The binder covers a patch of the Burkholderiales molybdopterin synthase sulfur carrier subunit made up of an alanine-rich helix and a neighbouring strand, with charged side chains around them. It is a 126-residue nanobody, numbered sequentially along the chain. All structures and outcomes here come from computation, and no affinity has been measured.

Target sequence: MSGATIKVLYFARVAELVGKRTEDWPLAETVTGAQLLAALAARYPQLEPAERLKLAVNQTHVKVGASVRPGDEVAVFEPVTGG

Starting nanobody: QVQLVESGGALVQPGGSLRLSCAASGFTSNNIIMRWYRQAPGKEREWVAAIILGSGYTTYEDSVKGRFTISRDDARNTVYLQMNSLKPEDTAVYYCAAIEVRLSDDGFVMSGRYHWGQGTQVTVSS

Backbone model:
Amino acid sequence: MSGATIKVLYFARVAELVGKRTEDWPLAETVTGAQLLAALAARYPQLEPAERLKLAVNQTHVKVGASVRPGDEVAVFEPVTGG
Amino acid sequence: QVQLVESGGALVQPGGSLRLSCAASGFTSNNIIMRWYRQAPGKEREWVAAIILGSGYTTYEDSVKGRFTISRDDARNTVYLQMNSLKPEDTAVYYCAAIEVRLSDDGFVMSGRYHWGQGTQVTVSS
């Protein structure tokens, strides 16, 4: 089996900028949402136009200090207006 | 004020090695993504490698993977690009760049503060 991963789901403009809708992302140990978003930003310079990124872990909106564990499903998106 | 200063560019023969340095100063944030880009004559600037200063996470463009290594010296606020097995197609002006990022309560912010160095010329030719 390849190493542990998470499933990353990209929505709306984030998907357009990255060029894919989902991805298995290598993750061998728990990180914070902030660490994950930083790694994605480092990997995809194309994300620069998306000035702000947020995440949901296993269908729950979380703050960037929340844990992301191997096996999680993580949605990445821009903030909703009004919200 | 933020300054990025590249050094180490030179003329080398194919198969040679170079180490580029990017000395950074003036940042007001602890959350910084440092990148190397390159631009060959007549081509668009392309990303080469990135490092996250806090975590040390690194990632590379496919054509340099295994040949180039990005690293850092936190004490000197300096990022390096070790380039081995150089090829003529690696000829370019190499730029370091930094983006300051900010965490808010419910998001990760990349806006506004992209900083560039002046570039250093790398030429791979016999």

Each design is compared with its parent, the best design up to that point.

## Design 1: I52M, L103K

The predicted outcome is a large loss of affinity. In the parent, CDR2 Ile52 rests on target Ala38 and Ala42, and CDR3 Leu103 on target Ala34. The variant cannot be placed reliably, so neither mutation can be singled out.

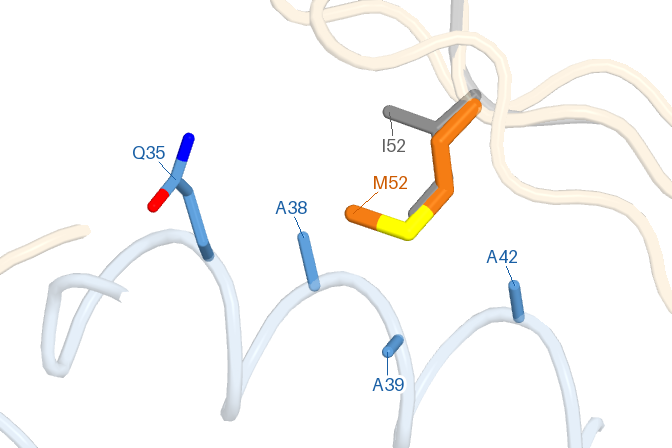
I52M overlaid on the parent's pose, with the old side chain gray, the new one orange, and target Gln35, Ala38, Ala39 and Ala42 blue. Throughout, dashed lines are the polar contacts of just the one model drawn; the text follows the consensus of the predictions, so the two can differ.

## Design 2: Y57K

Of the parent and the Y57K variant, the better predicted binder is the parent. CDR2 Tyr57 lies against target Ala39, whereas lysine finds no lasting partner and the pose changes. A ring probably covers this small nonpolar surface better than a flexible, charged chain.

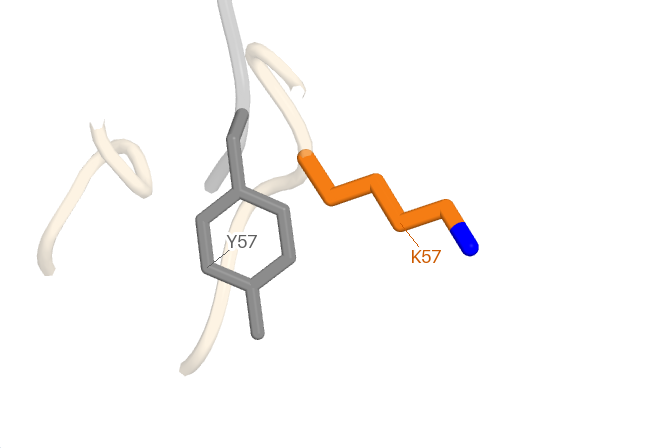
Y57K, with the parent overlaid on the new pose and no target residue near enough to draw.

## Design 3: G107E

The G107E form is predicted to perform far better than the parent. Gly107 in CDR3 only grazes the target, while glutamate forms a salt bridge with target Arg52 and lies against Lys54 and Pro79. An acid plausibly suits this basic stretch. Binder Tyr57 and Phe108 also gain contacts with target Trp25 and Leu53, respectively. G107E is carried forward.

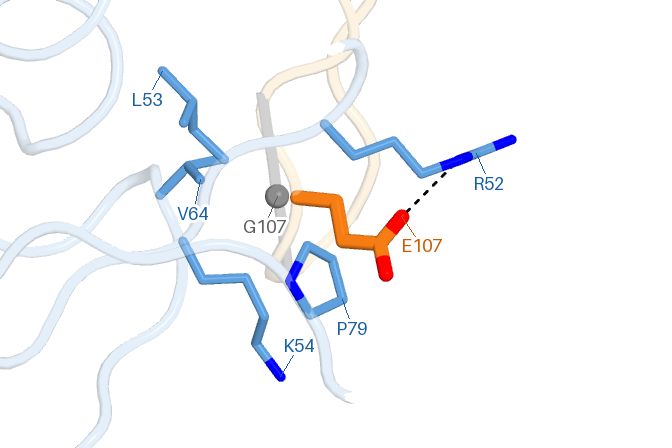
G107E beside target Arg52, Leu53, Lys54, Val64 and Pro79.

## Design 4: I32T, E107G, G112D, Y114S

The bottom line on these four is poorer predicted binding. Reverting to Gly107 removes the salt bridge to target Arg52, and Ser114 hardly reaches target Glu48, where tyrosine sits snugly. Binder positions 32 and 112 make no stable contact before or after. Design 3 makes the reversion a likely contributor.

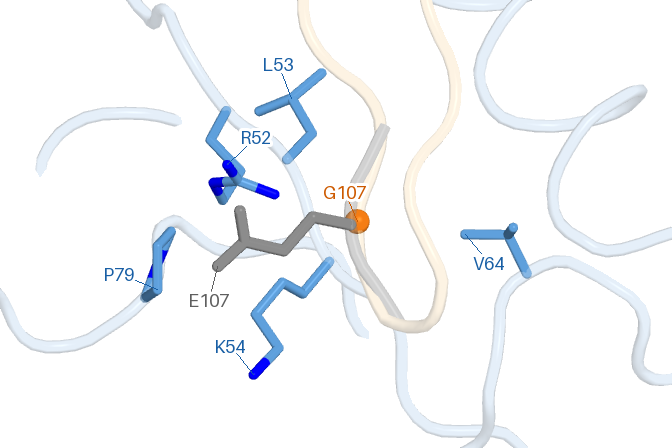
E107G beside target Arg52, Leu53, Lys54, Val64 and Pro79.

## Design 5: I33M

Per the model, I33M probably impairs recognition of the target. Either residue at this CDR1 position touches target Ala41 and Ala42, but binder Ile52 loses target Ala39, and binder Met110 loses target Leu47. Compact, branched isoleucine may seat the whole interface better.

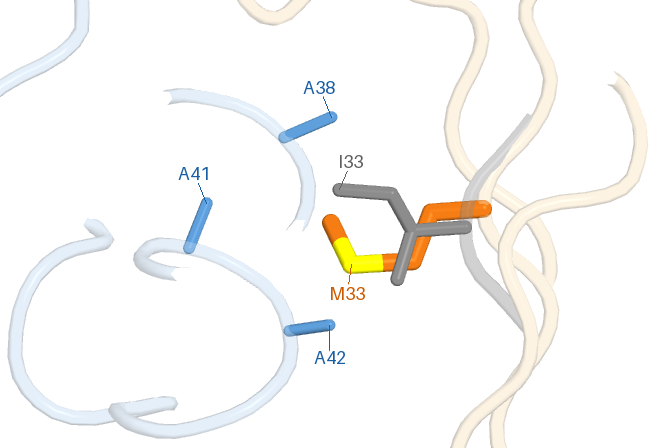
I33M facing target Ala38, Ala41 and Ala42.

## Design 6: I99V, V109I

For this CDR3 pair, the prediction is a gain of affinity. Val99 brushes target Glu48, where Ile99 has no regular contact, and Ile109 leans on target Arg52 just as valine does. The extra carbon may cover the arginine's nonpolar stem better, but the contacts do not settle which mutation helps. Both are kept.

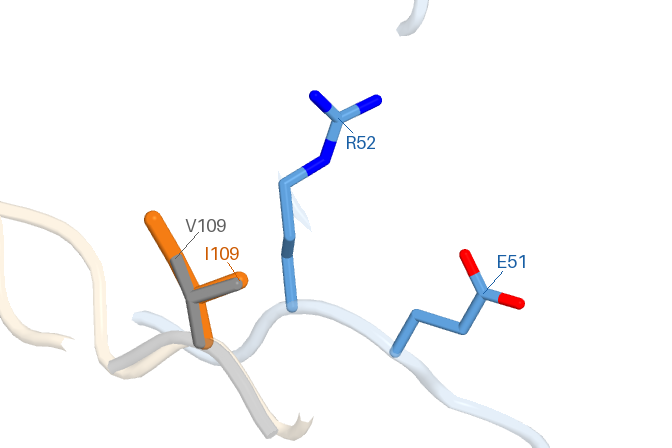
V109I next to target Glu51 and Arg52.

## Design 7: T59E, M110K

Between this variant and the parent, the parent is expected to bind far better. Its Thr59 in CDR2 touches target Ala42 and Arg43. Its Met110 in CDR3 nestles among target Leu47, Glu48 and Leu53, with a backbone hydrogen bond to Glu51. The variant has no trustworthy pose. Placing a charge among leucines is a plausible cause, although T59E may contribute.

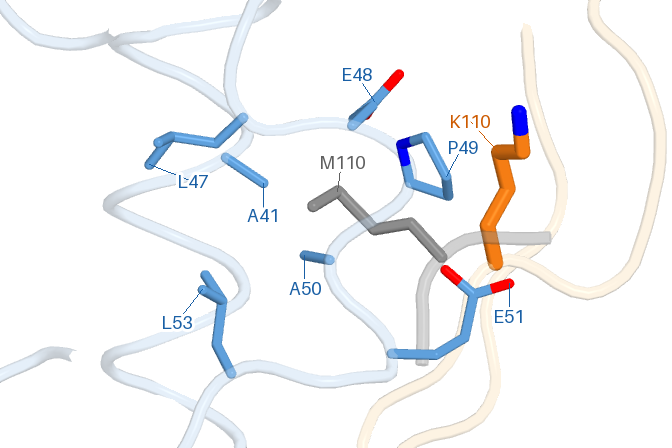
M110K among target Ala41, Leu47, Glu48, Glu51 and Leu53.

## Design 8: I33F

Against the target, the I33F form is computed to do worse than the parent. The ring reaches target Ala38 as well as Ala41 and Ala42. However, binder Arg35 loses its hydrogen bond to the target Ala41 backbone, and both it and framework Trp47 come off target Pro45. New contacts from binder Tyr37 apparently do not compensate. As with methionine, a longer side chain seems to disturb other contacts.

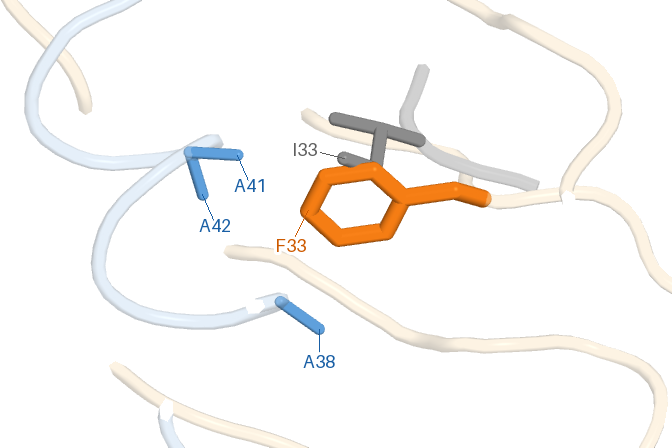
I33F facing target Ala38, Ala41 and Ala42.

## Design 9: S104R

In short, S104R leaves predicted binding about the same. CDR3 Ser104 skims target Val64, while arginine sits near target Arg52. The like charges seem to cost little, perhaps because solvent screens them. The parent stays.

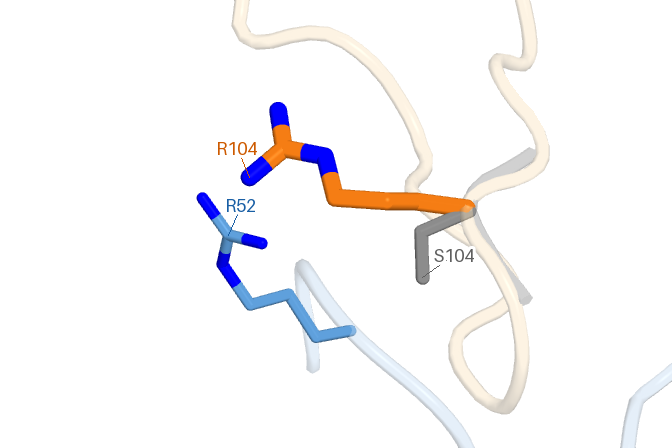
S104R near target Arg52.

## Design 10: T58I, L103E, I109T, M110L

According to the model, this set probably impairs recognition severely. Leu110 keeps the backbone bond to target Glu51 but loses methionine's contacts with target Leu47 and Leu53. Thr109 scarcely meets target Arg52, and binder Asp106 loses its salt bridge to target Lys54. Glu103 retains target Ala34 but not Val64, and binder position 58 stays out of contact. Lost nonpolar packing at 109 and 110 is a reasonable suspect, though neither is isolated here.

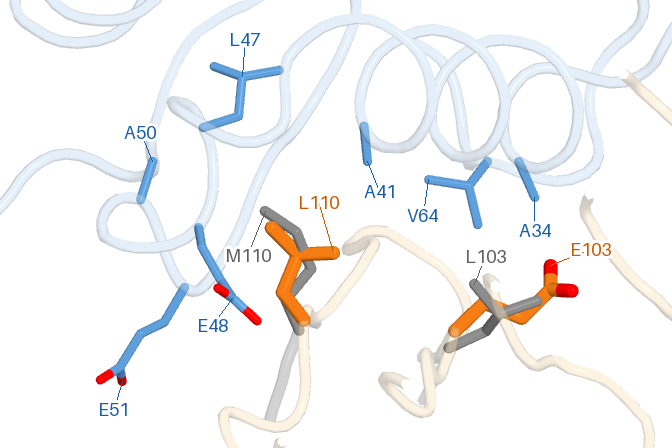
M110L and L103E with target Ala34, Leu47, Glu48, Glu51 and Val64.

## Design 11: G112D

The prediction for G112D is essentially no change in affinity. CDR3 Gly112 lightly touches target Glu51, and aspartate engages nothing consistently, so little is lost or gained. The mutation is not kept.

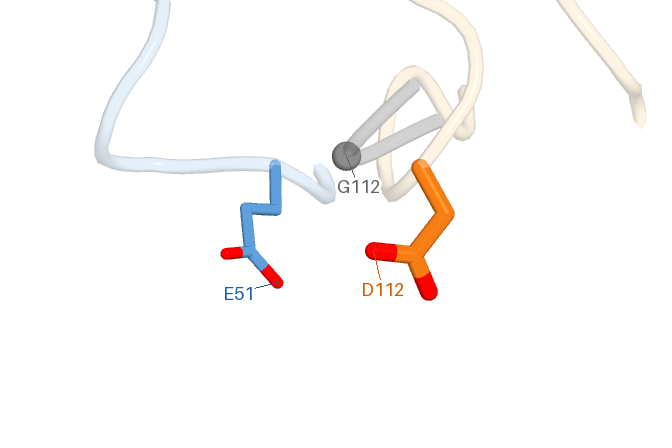
G112D near target Glu51.

## Design 12: I52V, L103E, G112R, R113P

Of the two, this variant is predicted to bind better than the parent. Arg112 reaches target Glu51 and forms a salt bridge that glycine cannot. Val52 keeps target Ala38 but gives up Ala39 and Ala42, and binder Phe108 loses target Ala41. Glu103 touches target Ala34 and Val64 as leucine does, while binder position 113 has no stable contact in either form. The salt bridge is an attractive explanation, but it is never tested alone. All four mutations are carried forward.

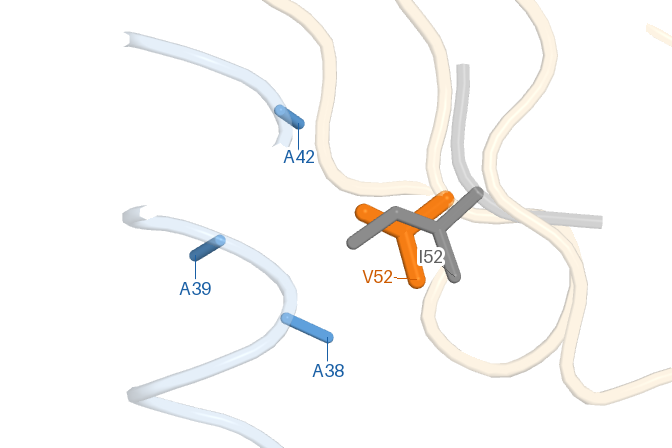
I52V facing target Ala38, Ala39 and Ala42.

## Design 13: I109T, Y114S

This form is modelled as performing far worse than the parent. Thr109 trades packing against target Arg52 for a hydrogen bond to its backbone and a contact with target Glu51. Ser114 loses tyrosine's packing and hydrogen bond with target Glu48, and binder Met110 loses its backbone bond to target Glu51. Both smaller side chains may loosen this part of CDR3.

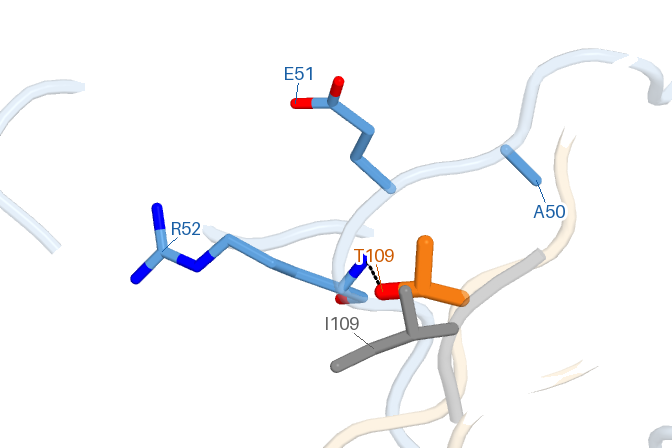
I109T next to target Ala50, Glu51 and Arg52.

## Design 14: N30S

The upshot for N30S is that predicted binding is about unchanged. Neither residue at this CDR1 position makes a persistent contact with the target, which fits the result. The parent stays.

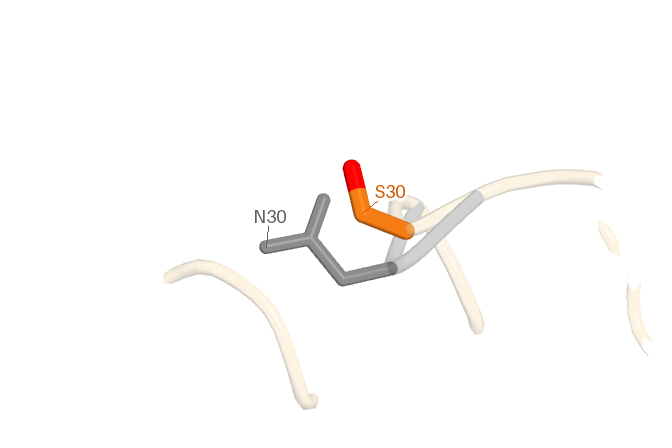
N30S, with no target residue near enough to draw.

## Design 15: Y57P, E103D, D106R, F108Y

The model suggests that these mutations greatly impair recognition. Pro57 gives up tyrosine's coverage of target Trp25, Ala39 and Ala42, keeping only a faint touch on Ala39. Arg106 replaces the salt bridge to target Lys54 with a like charge, and binder Asp105 loses its bridge to target Lys63. Asp103 keeps only target Val64. Tyr108 retains the backbone bond to target Leu53 but shifts from Ala38 toward Gly33, Ala34 and Leu55. The charge reversal and the lost ring are both plausible causes, and their effects cannot be separated.

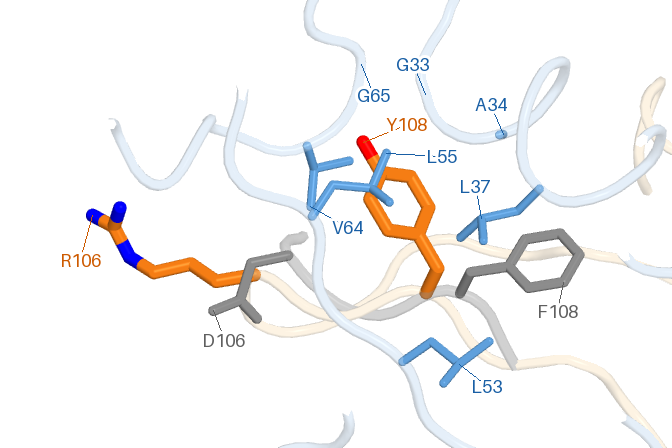
F108Y and D106R with target Gly33, Ala34, Leu37, Leu53, Leu55 and Val64.

## Design 16: I109N

The expected outcome of I109N is a large loss of affinity. Ile109 lies against target Arg52, whereas asparagine only grazes it and Glu51. Neighbouring binder Met110 also loses packing with target Glu51 and Leu53. This single mutation suggests that a nonpolar side chain at 109 helps seat the loop, consistent with both designs containing I109T.

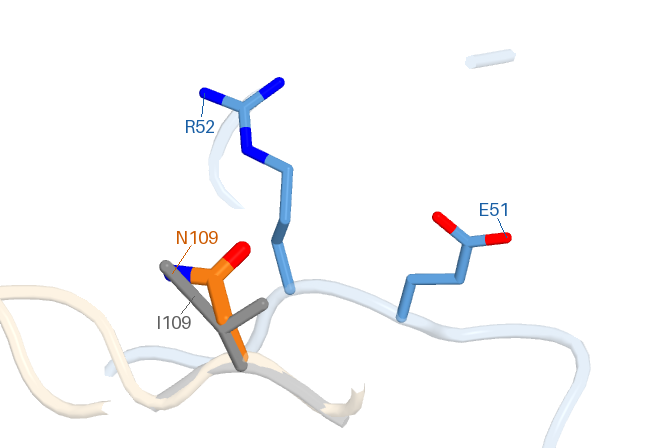
I109N next to target Glu51 and Arg52.

## What this target wants

The best overall is design 12, which carries I52V, I99V, L103E, G107E, V109I, G112R and R113P. Its interface is confidently modelled, and it is predicted to bind far better than the starting nanobody.

Final sequence: QVQLVESGGALVQPGGSLRLSCAASGFTSNNIIMRWYRQAPGKEREWVAAIVLGSGYTTYEDSVKGRFTISRDDARNTVYLQMNSLKPEDTAVYYCAAVEVRESDDEFIMSRPYHWGQGTQVTVSS

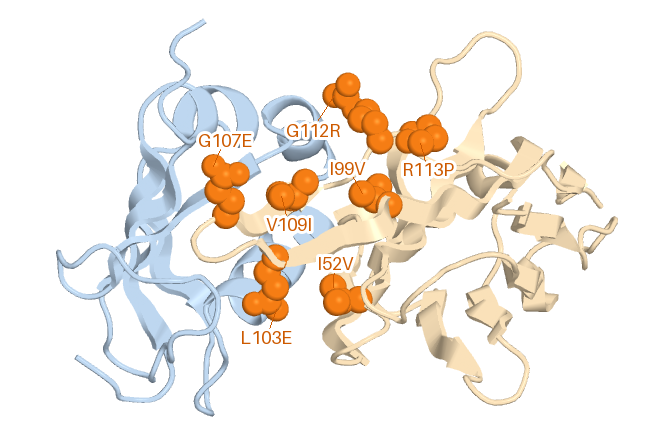
The final complex, with the target pale blue, the binder pale orange, and side chains that differ from the start as orange spheres.

The predictions favor a CDR3 with a nonpolar centre. Binder Phe108 and Met110 form backbone hydrogen bonds with target Leu53 and Glu51 while covering nearby leucines, and Ile109 between them rests on target Arg52. Around that centre, they favor complementary charges. Binder Glu107 facing target Arg52 has the clearest support. Binder Asp105, Asp106 and Arg112 pair with target Lys63, Lys54 and Glu51, though their individual value is untested.

On the target's helical face, the predictions favor a compact isoleucine at binder position 33 and tyrosine at 57, with binder Arg35 and Tyr114 engaging target Glu48. They argue against longer side chains at 33 and polar ones at 109. Less directly, since the evidence comes from combined mutations, they also argue against replacing Met110, shrinking Tyr114 or reversing the charge of Asp106.